Nanobody substitutions against a Roseivirga monooxygenase family protein

The target was an antibiotic biosynthesis monooxygenase family protein from Roseivirga: MSKEHIKEIVIYRIKPQRSKDFMEKGLPELRQIAKGFTGMVSHTTHQCVGQPELFIDVVEWESLHYAEEAAKQMDAKMKAGEAPNMIDTYEKTEFFNHFKIIH

The starting nanobody, numbered sequentially along its chain: EVQLVESGGGLVQAGGSLRLSCVASGITSSIFNRAWYRQPPGNERDWVATIFWWMDNDADSVKGRFTVSRDNAKNTLYLQMNSLEPEDTATYYCWDNRNQIWGQGTLVTVSS

Structure prediction before any mutation:
Amino acid sequence: MSKEHIKEIVIYRIKPQRSKDFMEKGLPELRQIAKGFTGMVSHTTHQCVGQPELFIDVVEWESLHYAEEAAKQMDAKMKAGEAPNMIDTYEKTEFFNHFKIIH
Amino acid sequence: EVQLVESGGGLVQAGGSLRLSCVASGITSSIFNRAWYRQPPGNERDWVATIFWWMDNDADSVKGRFTVSRDNAKNTLYLQMNSLEPEDTATYYCWDNRNQIWGQGTLVTVSS
């Protein structure tokens, strides 16, 4: 029985001149934490072609519930210091929302 | 449907502190996409602070005096307001960015 899958879009910025540190040190921390989340179907990370500090993560979840539980776990893990290089290089989140897949 | 209920407003002397609460109920738990706004008497709503995923940001006018926090188990967002000034007098609103809905507001009055 299939469930309604959800696309999660996160658009975010890395601090000026820190994109290499993020990609080499911070992103592996983020992706390792994300591997532990229940209900994740896929997780891809993309760098903007013309703005090297601008990134987008596209995550597919089995349901909105799993996406929201993962957001709670991510918050707790960030507060616990499990991704120090991600925190050090991260500037801000530009967009965060969830979308039904209609095509 | 998401419903937002603010509480904790009241009358406080300048220099004092208050903690506001915003409890979300209904079919969603979008605590990570929620904000505080305030509307001074006779003025427009102004942004105060946002929780946006695992990061939070606040407005320059309240920087260092207000702190946003949350209790994920209770689906509750808090606004801790310290060193209150008469200019902080306003109705404070919780806003759910995902559903684009406001709470009813809670009045904070800061007297000199």
């Amino acid at each position: 029985m299939s469930k309604e899958h959800i696309k999660e879009i996160v658009i975010y910025r890395i601090k000026p001149q820190r994109s290499k540190d993020f990609m080499e040190k911070g992103l592996p921390e983020l992706r390792q934490i994300a591997k532990g989340f229940t209900g994740m179907v896929s997780h891809t990370t993309h760098q903007c072609v013309g703005q090297p500090e601008l990134f987008i993560d596209v995550v597919e979840w089995e349901s909105l519930h799993y996406a929201e539980e993962a957001a709670k776990q991510m918050d707790a893990k960030m507060k616990a210091g499990e991704a120090p290089n991600m925190i050090d290089t991260y500037e801000k989140t530009e967009f965060f929302n969830h979308f039904k897949i209609i095509h | 449907e998401v419903q937002l209920v603010e509480s904790g407003g009241g009358l406080v002397q300048a220099g004092g502190s208050l903690r506001l609460s915003c409890v979300a109920s209904g079919i969603t738990s979008s605590i990570f996409n929620r904000a505080w706004y305030r509307q001074p008497p006779g003025n427009e709503r102004d942004w105060v602070a946002t929780i946006f995923w695992w990061m939070d940001n606040d407005a320059d006018s309240v920087k260092g005096r207000f702190t946003v926090s949350r209790d994920n188990a209770k689906n509750t967002l808090y606004l801790q307001m310290n060193s209150l000034e008469p200019e902080d007098t306003a109705t404070y609103y919780c806003w759910d960015n995902r559903n684009q809905i406001w709470g009813q507001g809670t009045l904070v009055t800061v007297s000199s």

All structures and binding outcomes here were predicted from computer models of the complex, and none was measured.

The first design combined F52P in CDR2 with R98N in CDR3, and predicted affinity was much lower than at the start. F52 had rested on the target's T93 and F96, while R98 had reached target L64 and H98 and formed a salt bridge with E68. The variant could not be placed reliably. Losing either the ring or the charge could have been responsible, and the starting sequence remained the running best.

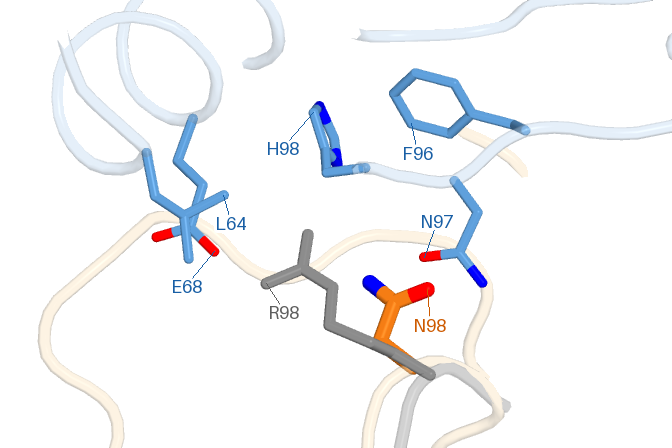
R98N laid onto the earlier pose near target L64, E68 and H98, with the old side chain gray, the new one orange and target residues blue. These views use one predicted model apiece and draw its polar contacts as dashes; only those that persist from model to model count as bonds in the text.

N33L in CDR1, with W53Y and W54H in CDR2, increased predicted affinity and became the running best. L33 traded a hydrogen bond to the target's F96 backbone for packing against T93 and F96. Y53 lay on the helical target residues A71, M74 and D75, and H54 exchanged tryptophan's largely hydrophobic contacts for a backbone hydrogen bond to D75 and contact with K79. Smaller, more polar rings may suit this partly charged helix, but the whole pose shifted, so no single substitution could be credited.

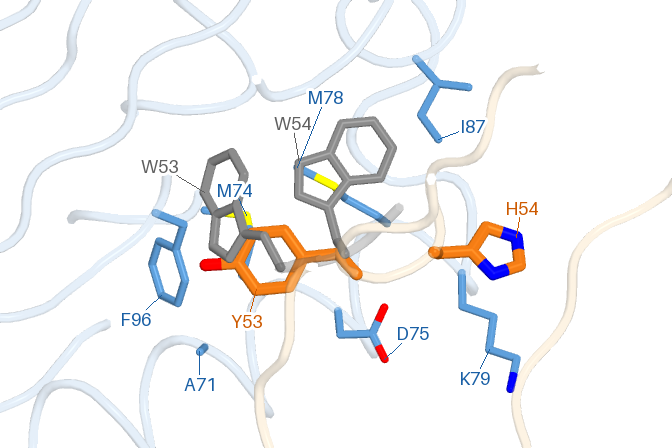
W53Y and W54H beside target A71, M74, D75 and K79.

S30E in CDR1 and N97V in CDR3 were predicted to be neutral and were not kept. Serine had only grazed target K72, and glutamate found no stable partner. Valine gave up the nanobody's N97 hydrogen bond to the target's F96 backbone, suggesting that this bond was dispensable.

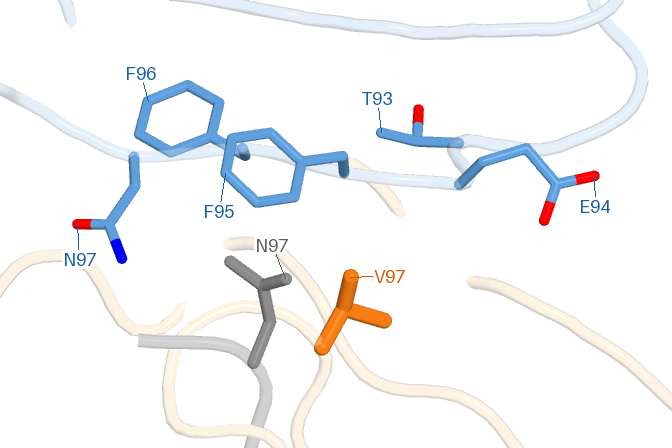
N97V along target residues T93 to N97.

With S30G and L33G, predicted affinity again held level, and the running best stood. Neither glycine kept steady contact with the target, so the leucine's packing on target T93 and F96 apparently contributed little at this stage.

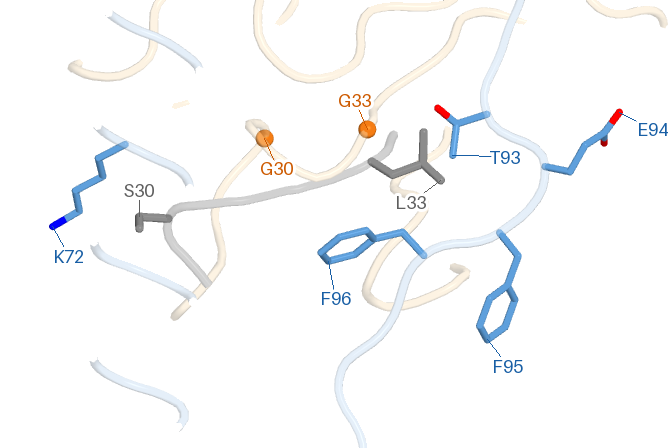
L33G and S30G near target K72, T93 and F96.

S29H in CDR1, paired with F52Y, lowered predicted affinity, and both were dropped. H29 gained a hydrogen bond to target E68. Y52 stayed on target T93 and F96 but touched Y90 instead of V10. The added hydroxyl may have been unwelcome near that valine, though the histidine could also have been at fault.

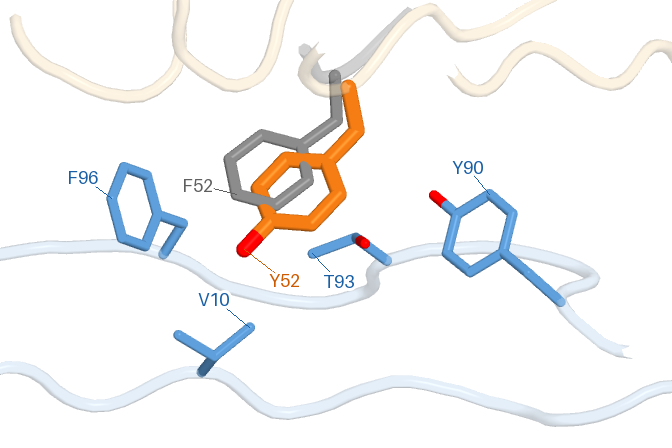
F52Y among target V10, Y90, T93 and F96.

The CDR2 trio F52Y, H54R and N57R was predicted to be strongly deleterious and was discarded. No dependable pose emerged. H54 had sat against target D75 and K79, and N57 had hydrogen-bonded to the backbone of target E91. Arginine at 54 might have brought unwanted bulk and positive charge near K79.

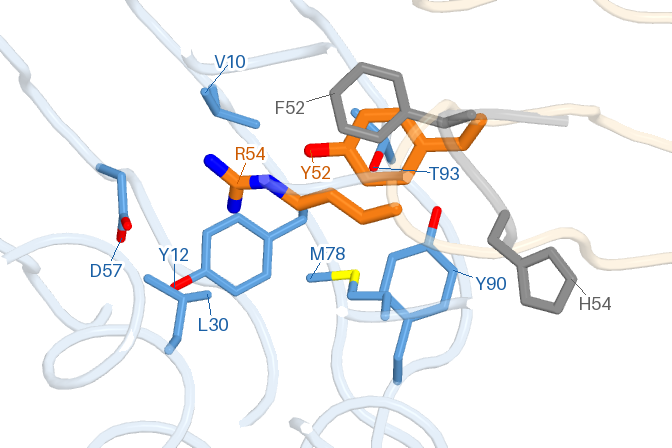
H54R and F52Y laid onto the earlier pose near target V10, M78, Y90 and T93.

For F52N with Y53F, predicted affinity fell sharply, leaving the running best in place. The binding position was again uncertain. Y53F removed only a hydroxyl from the ring lying on the target helix, whereas F52N put a small polar group where phenylalanine had covered target V10, T93 and F96. The latter seemed the likelier cause, though it was not tested alone.

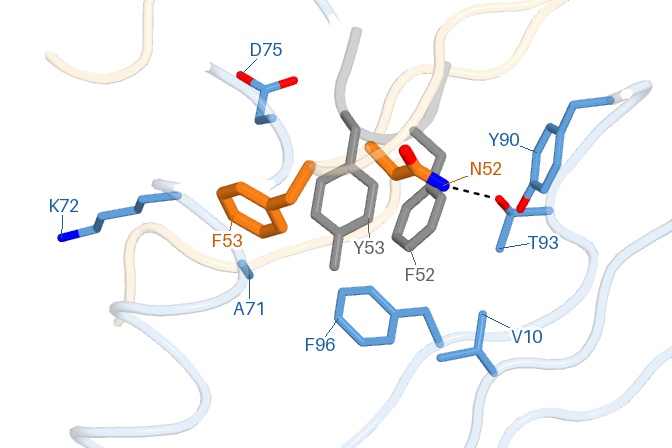
Y53F and F52N with target V10, A71, D75 and F96.

N57R and R98T together decreased predicted affinity and were set aside. R57 still touched target E91, but without asparagine's hydrogen bond to its backbone, and it formed no salt bridge. T98 lost arginine's hydrogen bond to target H98 and only brushed target N97. Either lost bond could have mattered.

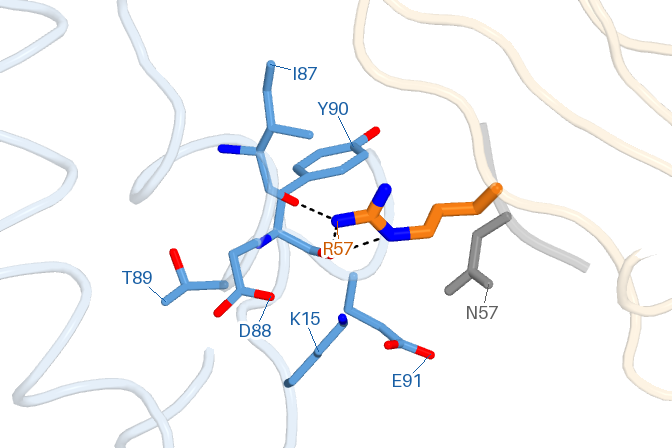
N57R near target Y90 and E91.

I31V in CDR1 plus Y53K gave much lower predicted affinity and no trustworthy pose, so neither was retained. I31 had leaned on target A71, and Y53 on A71, M74 and D75. Although lysine could in principle pair with the aspartate, it was probably a poor replacement for a ring on the neighboring nonpolar surface.

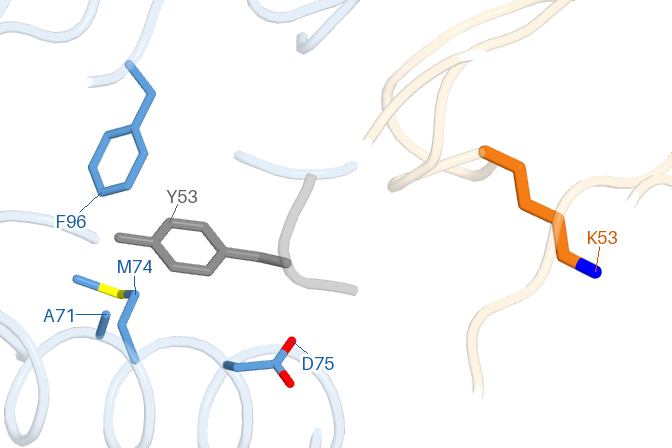
Y53K laid onto the earlier pose beside target A71, M74 and D75.

S30F, together with D56G in CDR2, was predicted to be beneficial, and this design became the running best. Where serine had hardly reached target K72, phenylalanine packed along A71, K72 and D75. A ring can cover an alanine and the aliphatic stems of charged residues, which may explain why it offered more than glutamate or glycine had. G56 only skimmed target Y90 and E91, but removing a negative charge near that glutamate may also have helped.

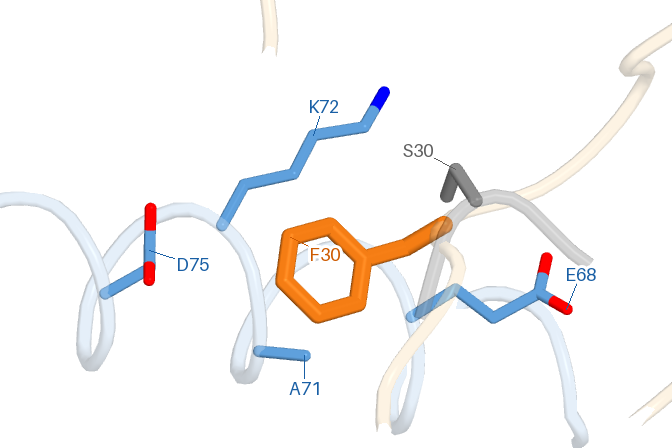
S30F against target A71, K72 and D75.

Next came F32I in CDR1 and N57S, which raised predicted affinity and were carried forward as the running best. I32 kept phenylalanine's contacts with target A71 and F96 but left E68 and H98. S57 stayed on target K92 and released E91. Meanwhile, the nanobody's L33 settled on target T93 and F96, and its F52 reached Y90. The smaller side chains may have let their neighbors fit more closely.

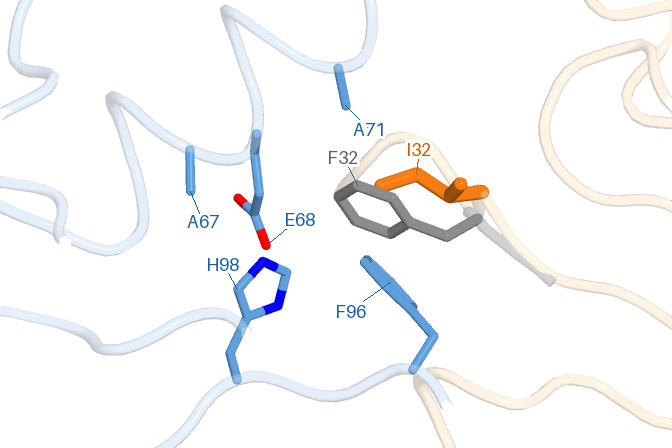
F32I among target E68, A71, F96 and H98.

M55L in CDR2 with N99Y in CDR3 left predicted affinity essentially unchanged and was not adopted. Leucine preserved methionine's hydrophobic packing on target I87 and Y90 but lost M78, which the nanobody's H54 picked up. Neither residue at 99 engaged the target consistently.

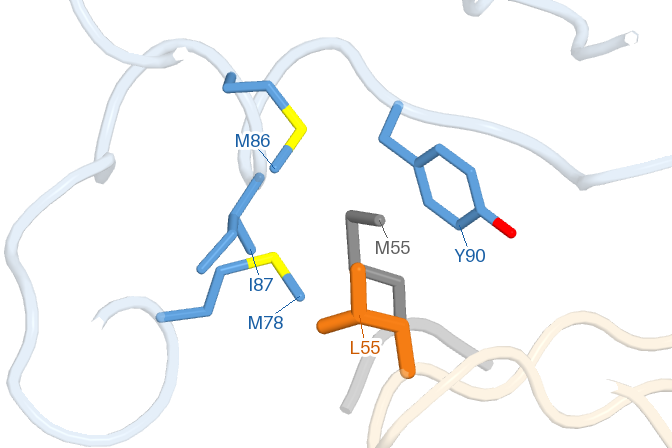
M55L beside target M78, I87 and Y90.

The combination of S29G, M55L and N99Y was also predicted to be neutral, so the running best stayed. L55 behaved as before. S29 had made only glancing contact with target E68, and removing its side chain had little apparent cost.

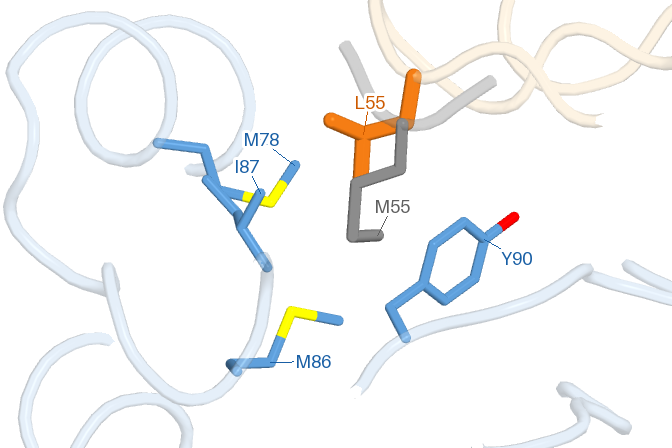
M55L with target M78, M86, I87 and Y90.

When S29G, F30P and M55L were combined, predicted affinity was lower, and the design was rejected. Proline abandoned the ring's contacts with target A71, K72 and D75. The other substitutions had just been tolerated, which pointed to F30P, through lost packing or a constrained CDR1 backbone.

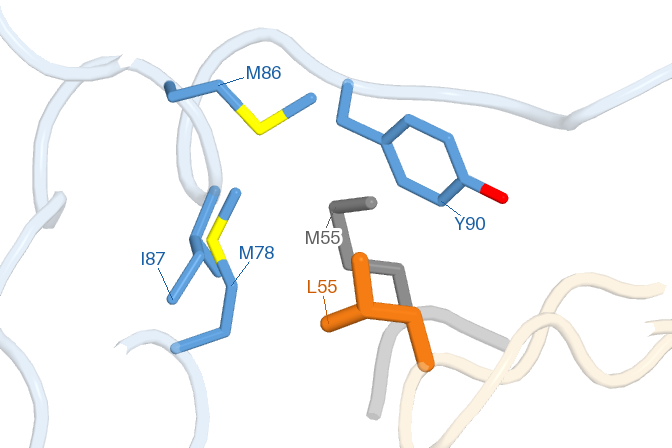
M55L near target M78, I87 and Y90.

F30P and M55L, with S29 left in place, decreased predicted affinity steeply and were likewise dropped. P30 scarcely reached target K72, L55 held only Y90, and the nanobody's I32 lost target A71. The flexible glycine in the previous design may have softened the proline's effect.

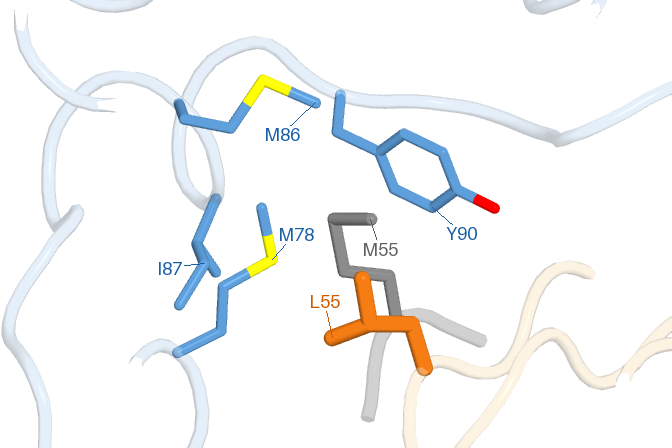
M55L alongside target M86, I87 and Y90.

R34M in CDR1 with M55L was predicted to be deleterious and was not kept. L55 retained contact with target M78, I87 and Y90, and neither residue at 34 had a steady target partner, so their own contacts did not explain the result. The nanobody's R98 did lose its salt bridge to target E68, hinting at an indirect effect.

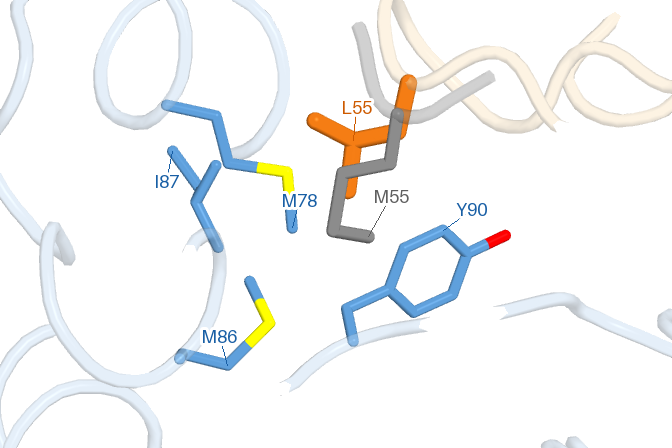
M55L among target M78, M86, I87 and Y90.

S29N, I32D and G56S produced lower predicted affinity, and the running best was retained. Positions 29 and 56 remained at the fringe of the interface. Aspartate at 32 lost isoleucine's packing on target A71 and only grazed F96, and the nanobody's R98 again lost target E68. Placing a charge against that nonpolar patch was the most plausible cause.

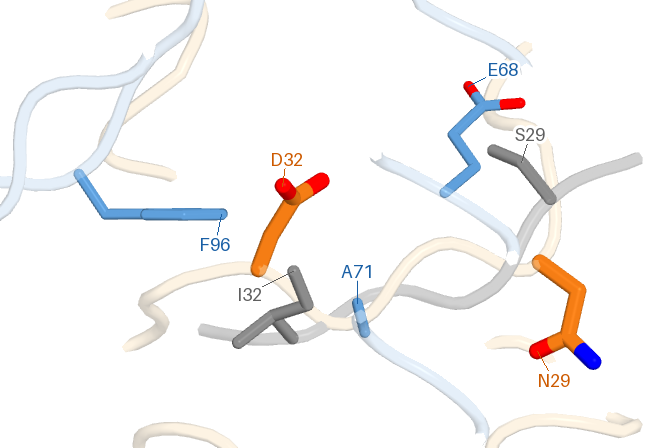
I32D and S29N near target E68, A71 and F96.

The best design overall carried S30F, F32I, N33L, W53Y, W54H, D56G and N57S. Its modeled interface was confident, and its predicted affinity was much higher than at the start.

Its sequence was: EVQLVESGGGLVQAGGSLRLSCVASGITSFIILRAWYRQPPGNERDWVATIFYHMGSDADSVKGRFTVSRDNAKNTLYLQMNSLEPEDTATYYCWDNRNQIWGQGTLVTVSS

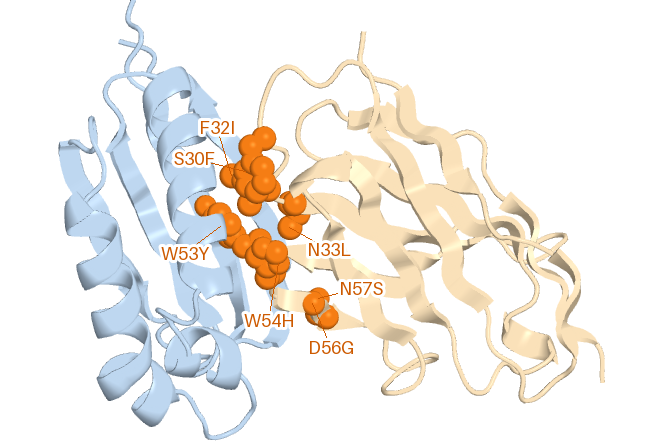
The final complex, with the target pale blue, the nanobody pale orange and side chains that differ from the start as orange spheres.

For this target, the predictions favored nonpolar cover across both helix and strand, with polar contacts around it. On the helix, that meant aromatic rings at nanobody positions 30 and 53, over target A71, K72, M74, D75 and M78, and histidine at 54 beside D75 and K79. Toward the strands, it meant phenylalanine at 52 on target V10, Y90, T93 and F96, and isoleucine at 32 spanning A71 and F96. Methionine or leucine at 55 covered target I87 and Y90. The favored design also had small residues at 56 and 57, and arginine at 98 paired with target E68.

The predictions disfavored designs with proline at 30, a charge at 32 or 53, arginine at 54 or 57, or a replacement for R34, F52 or R98. Nanobody positions 33, 97 and 99 looked more forgiving. Because substitutions always came in groups, these preferences were firmer for combinations than for any single residue.